The target is the bacterial ribosomal silencing factor RsfS.

Target sequence: MEPLELAKKVVEILDELKAENIVMLDVKGMTPMCDYFVIATIISPLQSQAIVDRLEQFGKQQKVPRNLEGGPSSKWILVDLGDVIVHLFGKEERLYYNLEELWKRKS

Starting binder sequence: DFIKRLKKAEDALDITEAFLDYLAEEYGEEEAEEILRKFGKLDYIMHIAKFQIALKSEDPDEKIEEILKKLRKR

Predicted starting complex, target first:
Amino acid sequence: MEPLELAKKVVEILDELKAENIVMLDVKGMTPMCDYFVIATIISPLQSQAIVDRLEQFGKQQKVPRNLEGGPSSKWILVDLGDVIVHLFGKEERLYYNLEELWKRKS
Amino acid sequence: DFIKRLKKAEDALDITEAFLDYLAEEYGEEEAEEILRKFGKLDYIMHIAKFQIALKSEDPDEKIEEILKKLRKR
Repeated sequence: MEPLELAKKVVEILDELKAENIVMLDVKGMTPMCDYFVIATIISPLQSQAIVDRLEQFGKQQKVPRNLEGGPSSKWILVDLGDVIVHLFGKEERLYYNLEELWKRKS
Repeated sequence: DFIKRLKKAEDALDITEAFLDYLAEEYGEEEAEEILRKFGKLDYIMHIAKFQIALKSEDPDEKIEEILKKLRKR
């Protein structure tokens, strides 16, 4: 699956599970790590666990990496799906780290 | 020299390149893929954000040095 299509499917999963303020960032050429970040706000450990489980199932299905940083109670969870890295933040932590500004392409 | 380079950074790409070069020297490794395998891809991403926050702090040099001190203990 192409990296952009992988990222779009991740957005669909996050939307189905009611993650808030879902943003896709194109980081191709800014880092060797991946092509896209997908960033969303989470509100509870139960929601986080449901999202992580679905993303791990999806990653297995697509035969991509499935590395994880953070547990269900973490305020910043990272899911490595190879060309796409998913960032799940608590609201305060999302504002604090501000990845959207950090990884913003300059014009 | 690393801290000086970070303080001149304008975006995530600059921070990424500076930190990758720092790790290359620490590991004696030139290949980005191998450096990221040794350090940990997700830890690397988290540290890019930590360096940005340190750069915006009241004392960037102190905060960056604190981060590096913890890395050297790994």

All structures and outcomes described here were computed with a structural model, and none has been verified by measurement.

Round 1 made two edits in the binder's second helix, L13R and T16E, where Leu13 had rested against target Met30 and Thr16 against target Thr31. The pair was predicted to be helpful and became the baseline, the design on which further edits were made. Arg13 hydrogen-bonded to the backbone of target Gly29, while Glu16 stayed against Thr31 and hydrogen-bonded to both it and target Trp103. A better fit along this target loop may explain the gain, though neither edit was tested alone.

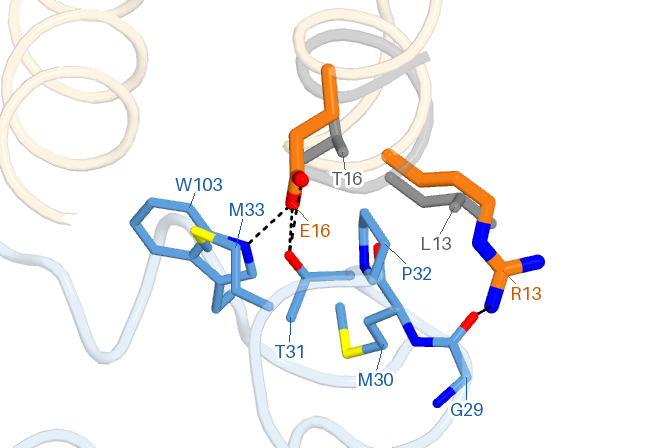
L13R and T16E near target Gly29, Met30, Thr31 and Trp103, with old side chains in gray, new ones in orange and target residues in blue. In every panel, a dashed line is a polar contact in that particular model; the discussion ignores those that don't recur across predictions.

Round 2 combined I45L and I53Y in the fourth helix. Ile45 had touched target Met33, Leu78, Ile85 and Trp103, and Ile53 had met target Tyr96 and Tyr97. The variant underperformed the baseline in silico and was dropped. Leu45 reached target Phe37 but lost Leu78 and Trp103, Tyr53 kept only Tyr96, and binder Glu16 lost its bond to Trp103. Either new shape may have suited the hydrophobic surface less well.

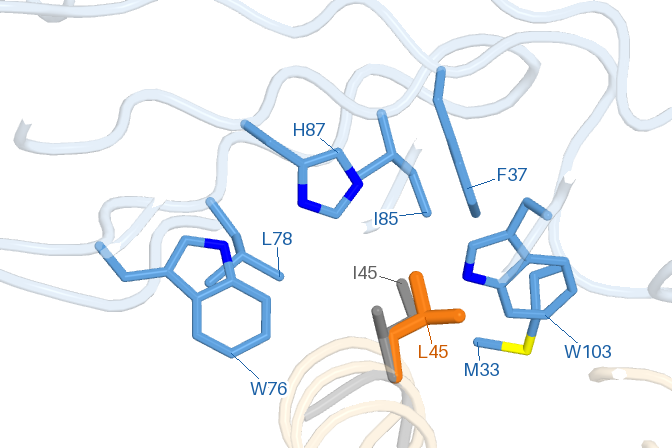
I45L among target Met33, Phe37, Leu78, Ile85 and Trp103.

In round 3, K63G replaced a fifth-helix lysine that had no stable contact with the target. The edit was predicted to be harmless but was not retained. Glycine made no contact either, probably because the position lay away from the interface.

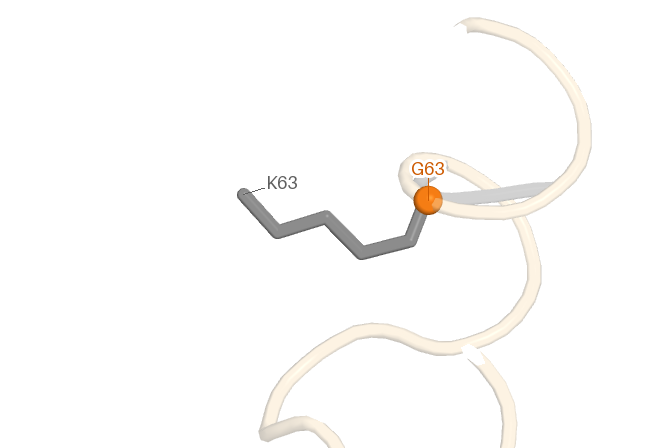
K63G, with no target residue near enough to be drawn.

Round 4 tested E16M, replacing the glutamate that hydrogen-bonded to target Thr31 and Trp103. Predicted affinity decreased, and the baseline stood. Met16 touched both residues without those bonds, and binder Ile45 slipped away from target Leu78 and Ile85. A long, flexible side chain with no polar anchor may have settled poorly here.

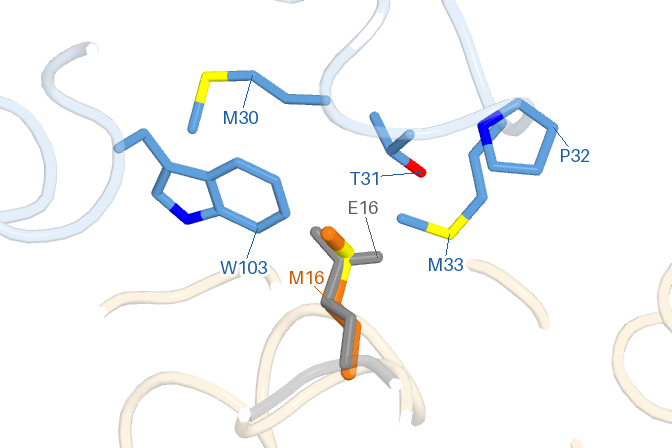
E16M beside target Thr31 and Trp103.

Round 5 paired E16S with I48L, changing the same glutamate and a fourth-helix isoleucine that lay against target Trp103. By the model, this design was less likely to bind, and it was set aside. Ser16 only grazed target Met30, Thr31 and Pro32, while Leu48 still met Trp103. Serine was perhaps too small to bridge the loop and the tryptophan, but the altered shape at position 48 could also account for the loss.

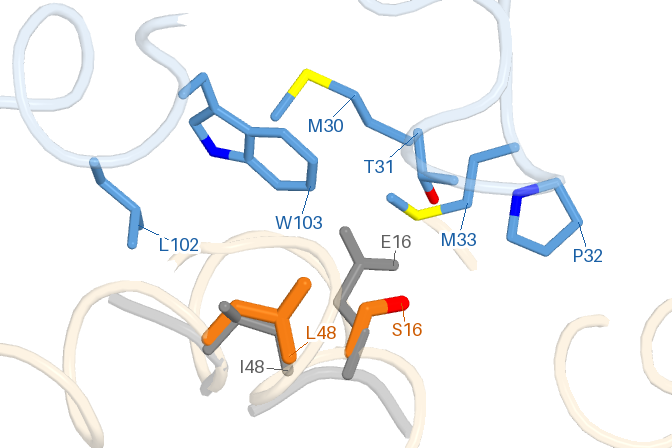
E16S and I48L with target Met30, Thr31, Pro32 and Trp103.

Round 6 changed only that isoleucine next to target Trp103, with I48K. The predicted effect was strongly negative, so Ile48 stayed. Lys48 still reached the tryptophan, but binder Ala12 lost target Leu102 and Trp103, and binder Glu16 lost its bond to Trp103. A charge in this hydrophobic patch probably unsettled the neighboring contacts.

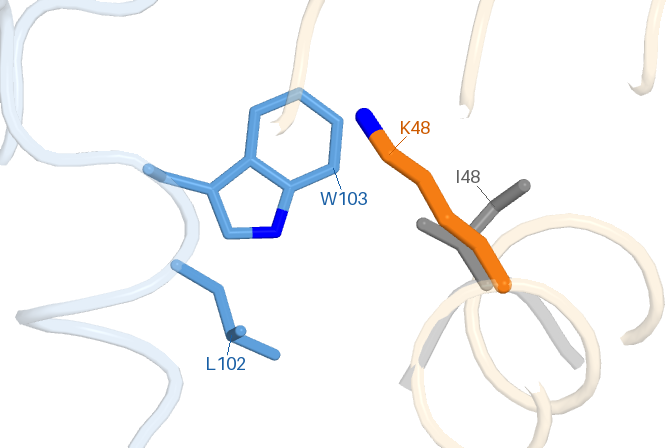
I48K next to target Leu102 and Trp103.

In round 7, E10R reversed the charge of a binder loop residue with no lasting target contact. Predicted affinity was essentially unchanged, and the baseline was kept. Arg10 found no partner either, which suggested that charge mattered little here.

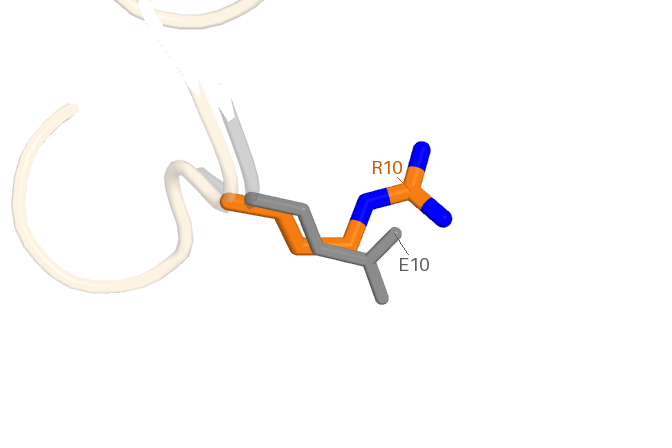
E10R, with no target residue within drawing range.

Round 8 introduced K41Y and L42T in the fourth helix. Lys41 had formed a salt bridge with target Asp80, hydrogen-bonded to the backbone of target Met33 and touched Ile85. Leu42 had nestled among target Asn67, Leu68, Glu69, Leu78, Asp80 and Ile85. The pair was predicted to be very harmful and was rejected. Tyr41 lay over much the same area but lacked the salt bridge and the bond to Met33. Both new residues hydrogen-bonded to Glu69, yet Thr42 touched only that residue and target Trp76. The new bonds apparently could not replace the charge pair and leucine's broad coverage of the target's strands.

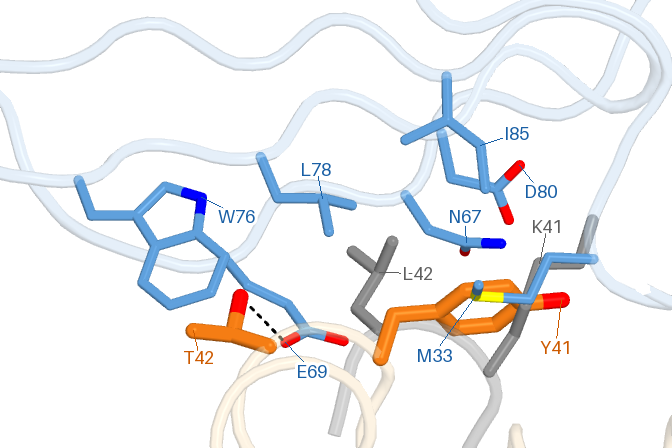
K41Y and L42T facing target Met33, Glu69, Trp76, Leu78, Asp80 and Ile85.

Round 9 tried I53L at the contact with target Tyr96 and Tyr97. It performed on a par with the baseline in silico and was not adopted. Leu53 kept both tyrosines, so either aliphatic shape seemed adequate against these rings.

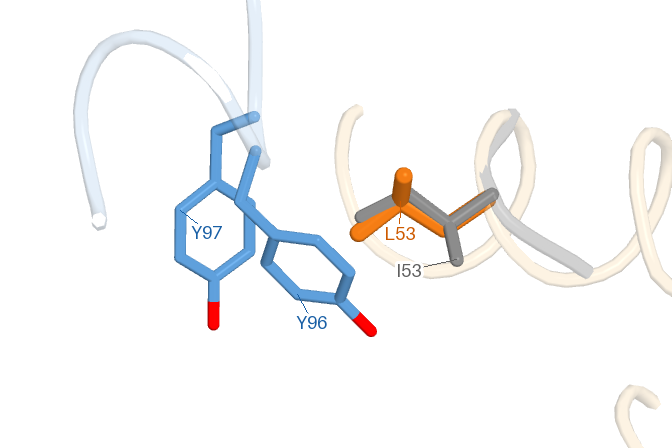
I53L against target Tyr96 and Tyr97.

Round 10 made the edits D11Y and L20I. In the baseline, loop residue Asp11 had no persistent target contact, and Leu20 in the second helix only brushed target Pro32. Predicted affinity fell sharply, and both edits were discarded. Tyr11 met target Lys106, Ile20 made no stable contact, and binder Leu36 and Ile45 lost target Pro32 and Leu78, respectively. These modest changes did not explain so large a loss.

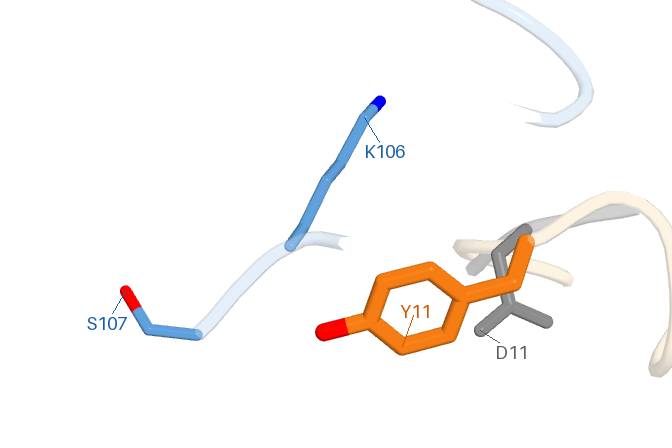
D11Y near target Lys106 and Ser107.

Round 11 placed two aromatic residues in the second helix, E16Y and L20F. Glu16 had bonded to target Thr31 and Trp103, and Leu20 had lain at the edge of target Pro32. The design underperformed by a wide margin in silico and was not kept. Tyr16 lay against target Pro32 and Met33 instead of the glutamate's partners, and Phe20 found no steady partner. One or both rings may have been too bulky for this face of the helix.

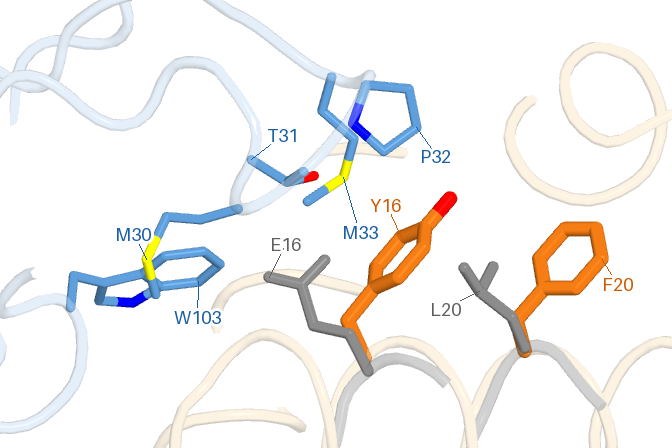
E16Y and L20F alongside target Thr31, Pro32, Met33 and Trp103.

In round 12, Q52I altered a fourth-helix glutamine that leaned on target Leu102. The model made this variant much less likely to bind, and Gln52 remained. Ile52 still touched Leu102 and contacts were gained elsewhere, so the contacts did not account for the result. Glutamine's polar tip or its greater preference for helices may have mattered.

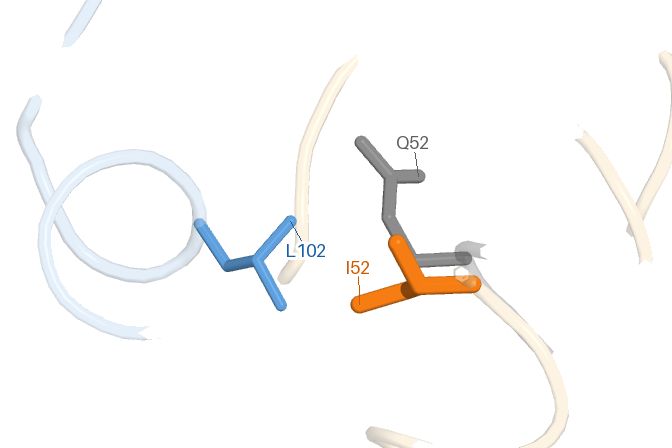
Q52I beside target Leu102.

Round 13 combined A12S and R13I in the second helix. Ala12 had sat against target Leu102 and Trp103, and Arg13 had bonded to the backbone of target Gly29. The predicted effect was neutral, leaving the baseline in place. Ser12 kept both neighbors and added a hydrogen bond to the Leu102 backbone, while Ile13 traded the Gly29 bond for contact with target Met30. Serine was probably small enough to fit, and the arginine's bond appeared dispensable.

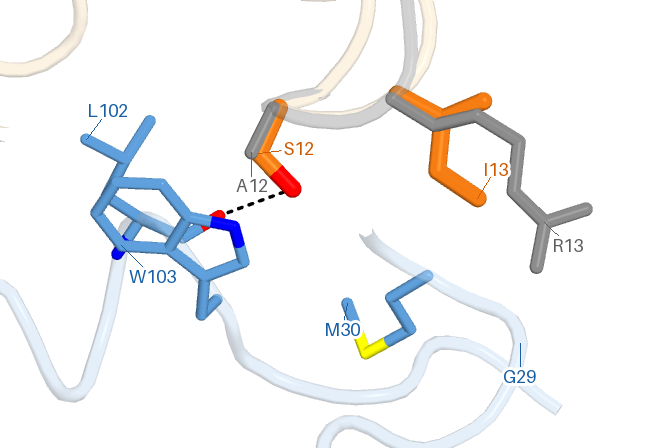
A12S and R13I with target Gly29, Met30, Leu102 and Trp103.

Round 14 returned to the binder's hydrogen-bonding partner of target Thr31 and Trp103, with E16V. The edit was predicted to be harmless, though it was not carried forward. Val16 touched both residues without bonding to them, so the bonds were evidently not essential. Compact valine may have compensated through a snug fit that the longer methionine could not achieve.

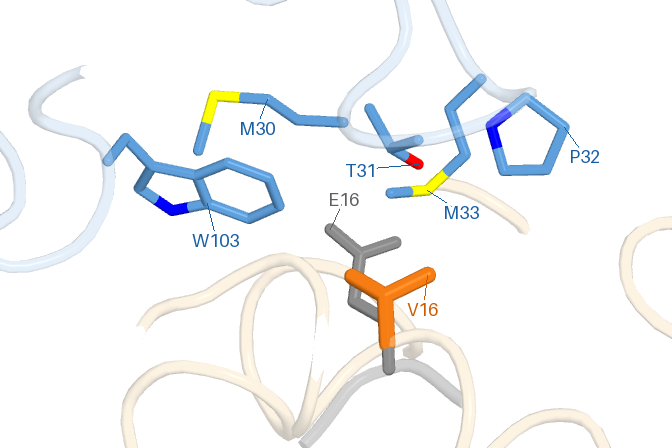
E16V beside target Thr31 and Trp103.

Round 15 tested L36M in the third helix, where Leu36 had rested on target Pro32. The variant outperformed the baseline in silico and replaced it. Met36 lay against target Met33, while binder Ile45 gained target Phe37 and lost Leu78. The unbranched methionine may have fitted more closely around Met33, which binder Lys41, Tyr44 and Ile45 also touched. Contact alone was probably not enough, since Leu36 had reached Met33 in several variants that brought no gain.

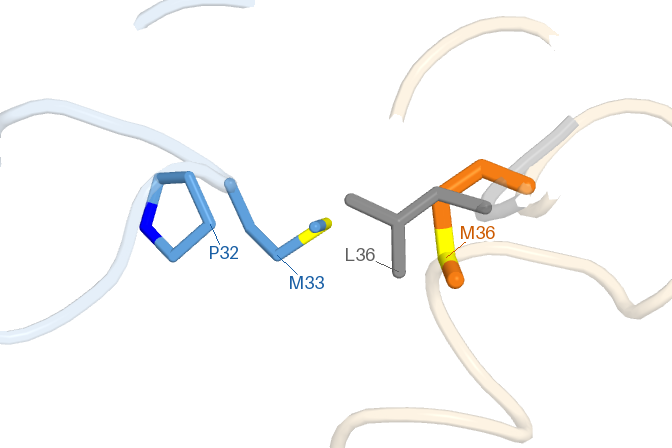
L36M near target Pro32 and Met33.

Round 16 applied I48L by itself to the new baseline, at the contact with target Trp103. It was predicted to be strongly harmful and was dropped. Leu48 still touched the tryptophan, but binder Glu16 lost its bond to that residue and binder Ile45 lost target Phe37. Because leucine is similarly hydrophobic, the site seemed to depend on isoleucine's particular shape, which lysine had also lacked.

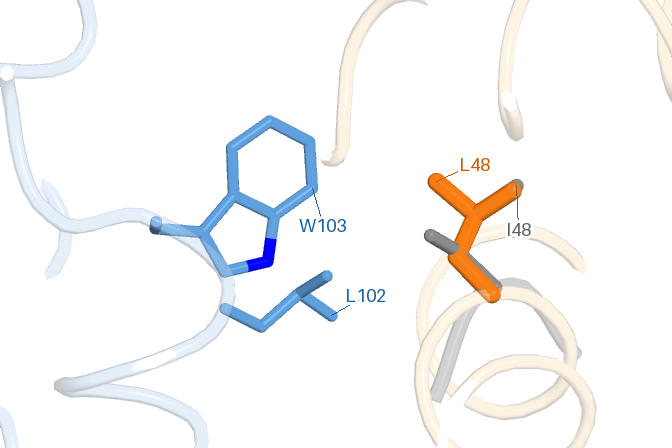
I48L next to target Leu102 and Trp103.

In round 17, R13K replaced an arginine that by then only skimmed target Gly29 and Met30. The design was about as likely to bind as the baseline, by the model, and Arg13 was retained. Lys13 made the same glancing approach, consistent with a tolerant position at the rim of the interface.

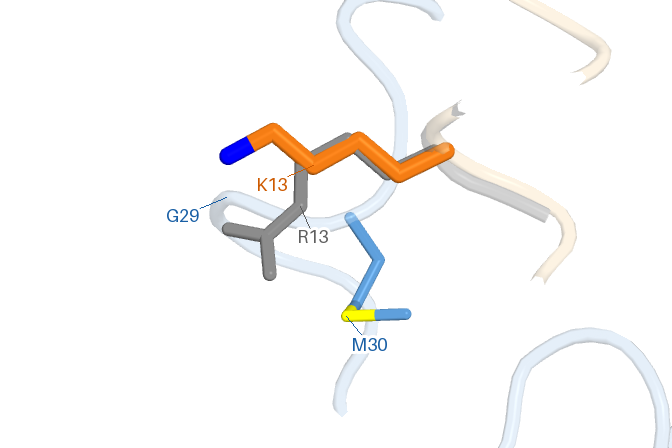
R13K near target Gly29 and Met30.

Round 18 joined A12I with M46V. Ala12 had been tucked against target Leu102 and Trp103, and Met46 in the fourth helix had spanned target Glu69, Trp76 and Leu78. Predicted affinity decreased greatly, and neither edit was kept. Ile12 held the same partners, whereas Val46 no longer reached Glu69. Crowding at position 12, shorter reach at position 46 or both could have been responsible.

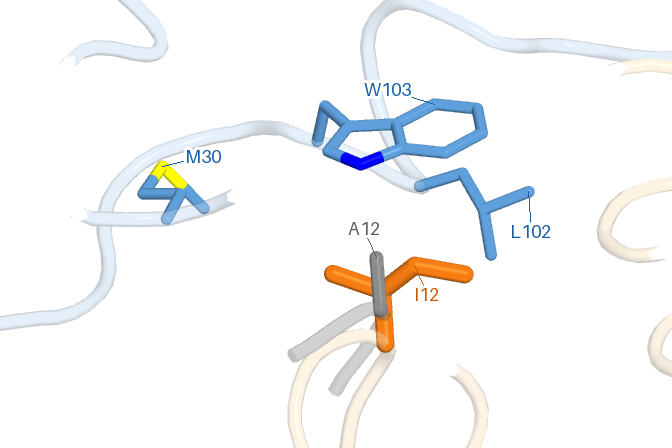
A12I with target Met30, Leu102 and Trp103.

Round 19 made the edits I45W and A49Y in the fourth helix. Ile45 had contacted target Met33, Phe37 and Ile85, and Ala49 had faced target Trp76. The predicted effect was severely negative, and the baseline stood. The model could not place the binder reliably, so no new contacts could be assigned. The two large rings probably needed more room than the center of the interface offered.

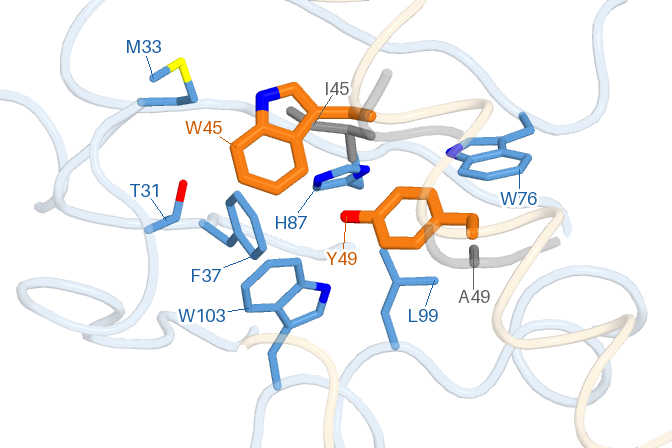
I45W and A49Y with target Met33, Phe37, Trp76 and Trp103.

The best design overall came from round 15. It carried L13R, T16E and L36M and outperformed the starting design in silico, with a confidently predicted interface.

Final binder sequence: DFIKRLKKAEDARDIEEAFLDYLAEEYGEEEAEEIMRKFGKLDYIMHIAKFQIALKSEDPDEKIEEILKKLRKR

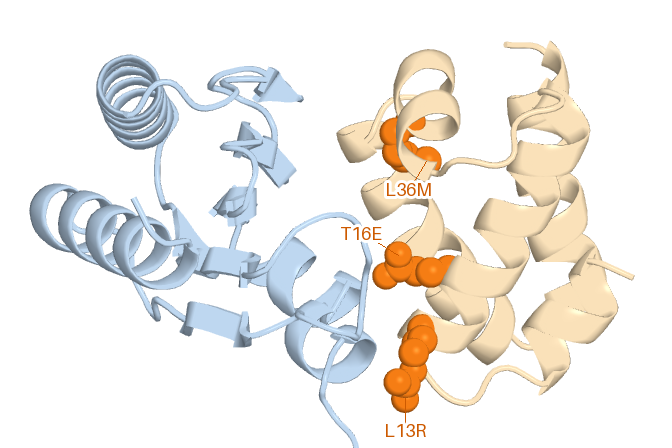
The final complex, with the target in pale blue, the binder in pale orange and the side chains that differ from the start as orange spheres.

Against RsfS, the predictions favor a binder whose fourth helix lays closely fitted, mostly aliphatic side chains across the target's strands and adjoining helices. Binder Leu42, Ile45, Met46 and Ala49 covered the surface formed by target Phe37, Trp76, Leu78 and Ile85, while binder Lys41 paired with target Asp80 and the Met33 backbone. These positions were edited only in pairs, so their separate contributions remain uncertain. Single edits supported isoleucine at position 48, against target Trp103, and glutamine at 52, against target Leu102. Position 53 accepted isoleucine or leucine against target Tyr96 and Tyr97.

Around that helix, the predictions favor methionine at binder position 36 beside target Met33, glutamate or valine at 16 between target Thr31 and Trp103, and probably a small residue at 12. Binder positions 10, 13 and 63 tolerated the changes tried. The model disfavored lysine or even leucine at 48, isoleucine at 52, methionine at 16, and the joint replacement of Lys41 and Leu42. Every variant that added an aromatic ring also fared worse, although each contained a second edit. Matching the shape of this surface appears to matter more for predicted binding than adding bulk or hydrophobicity.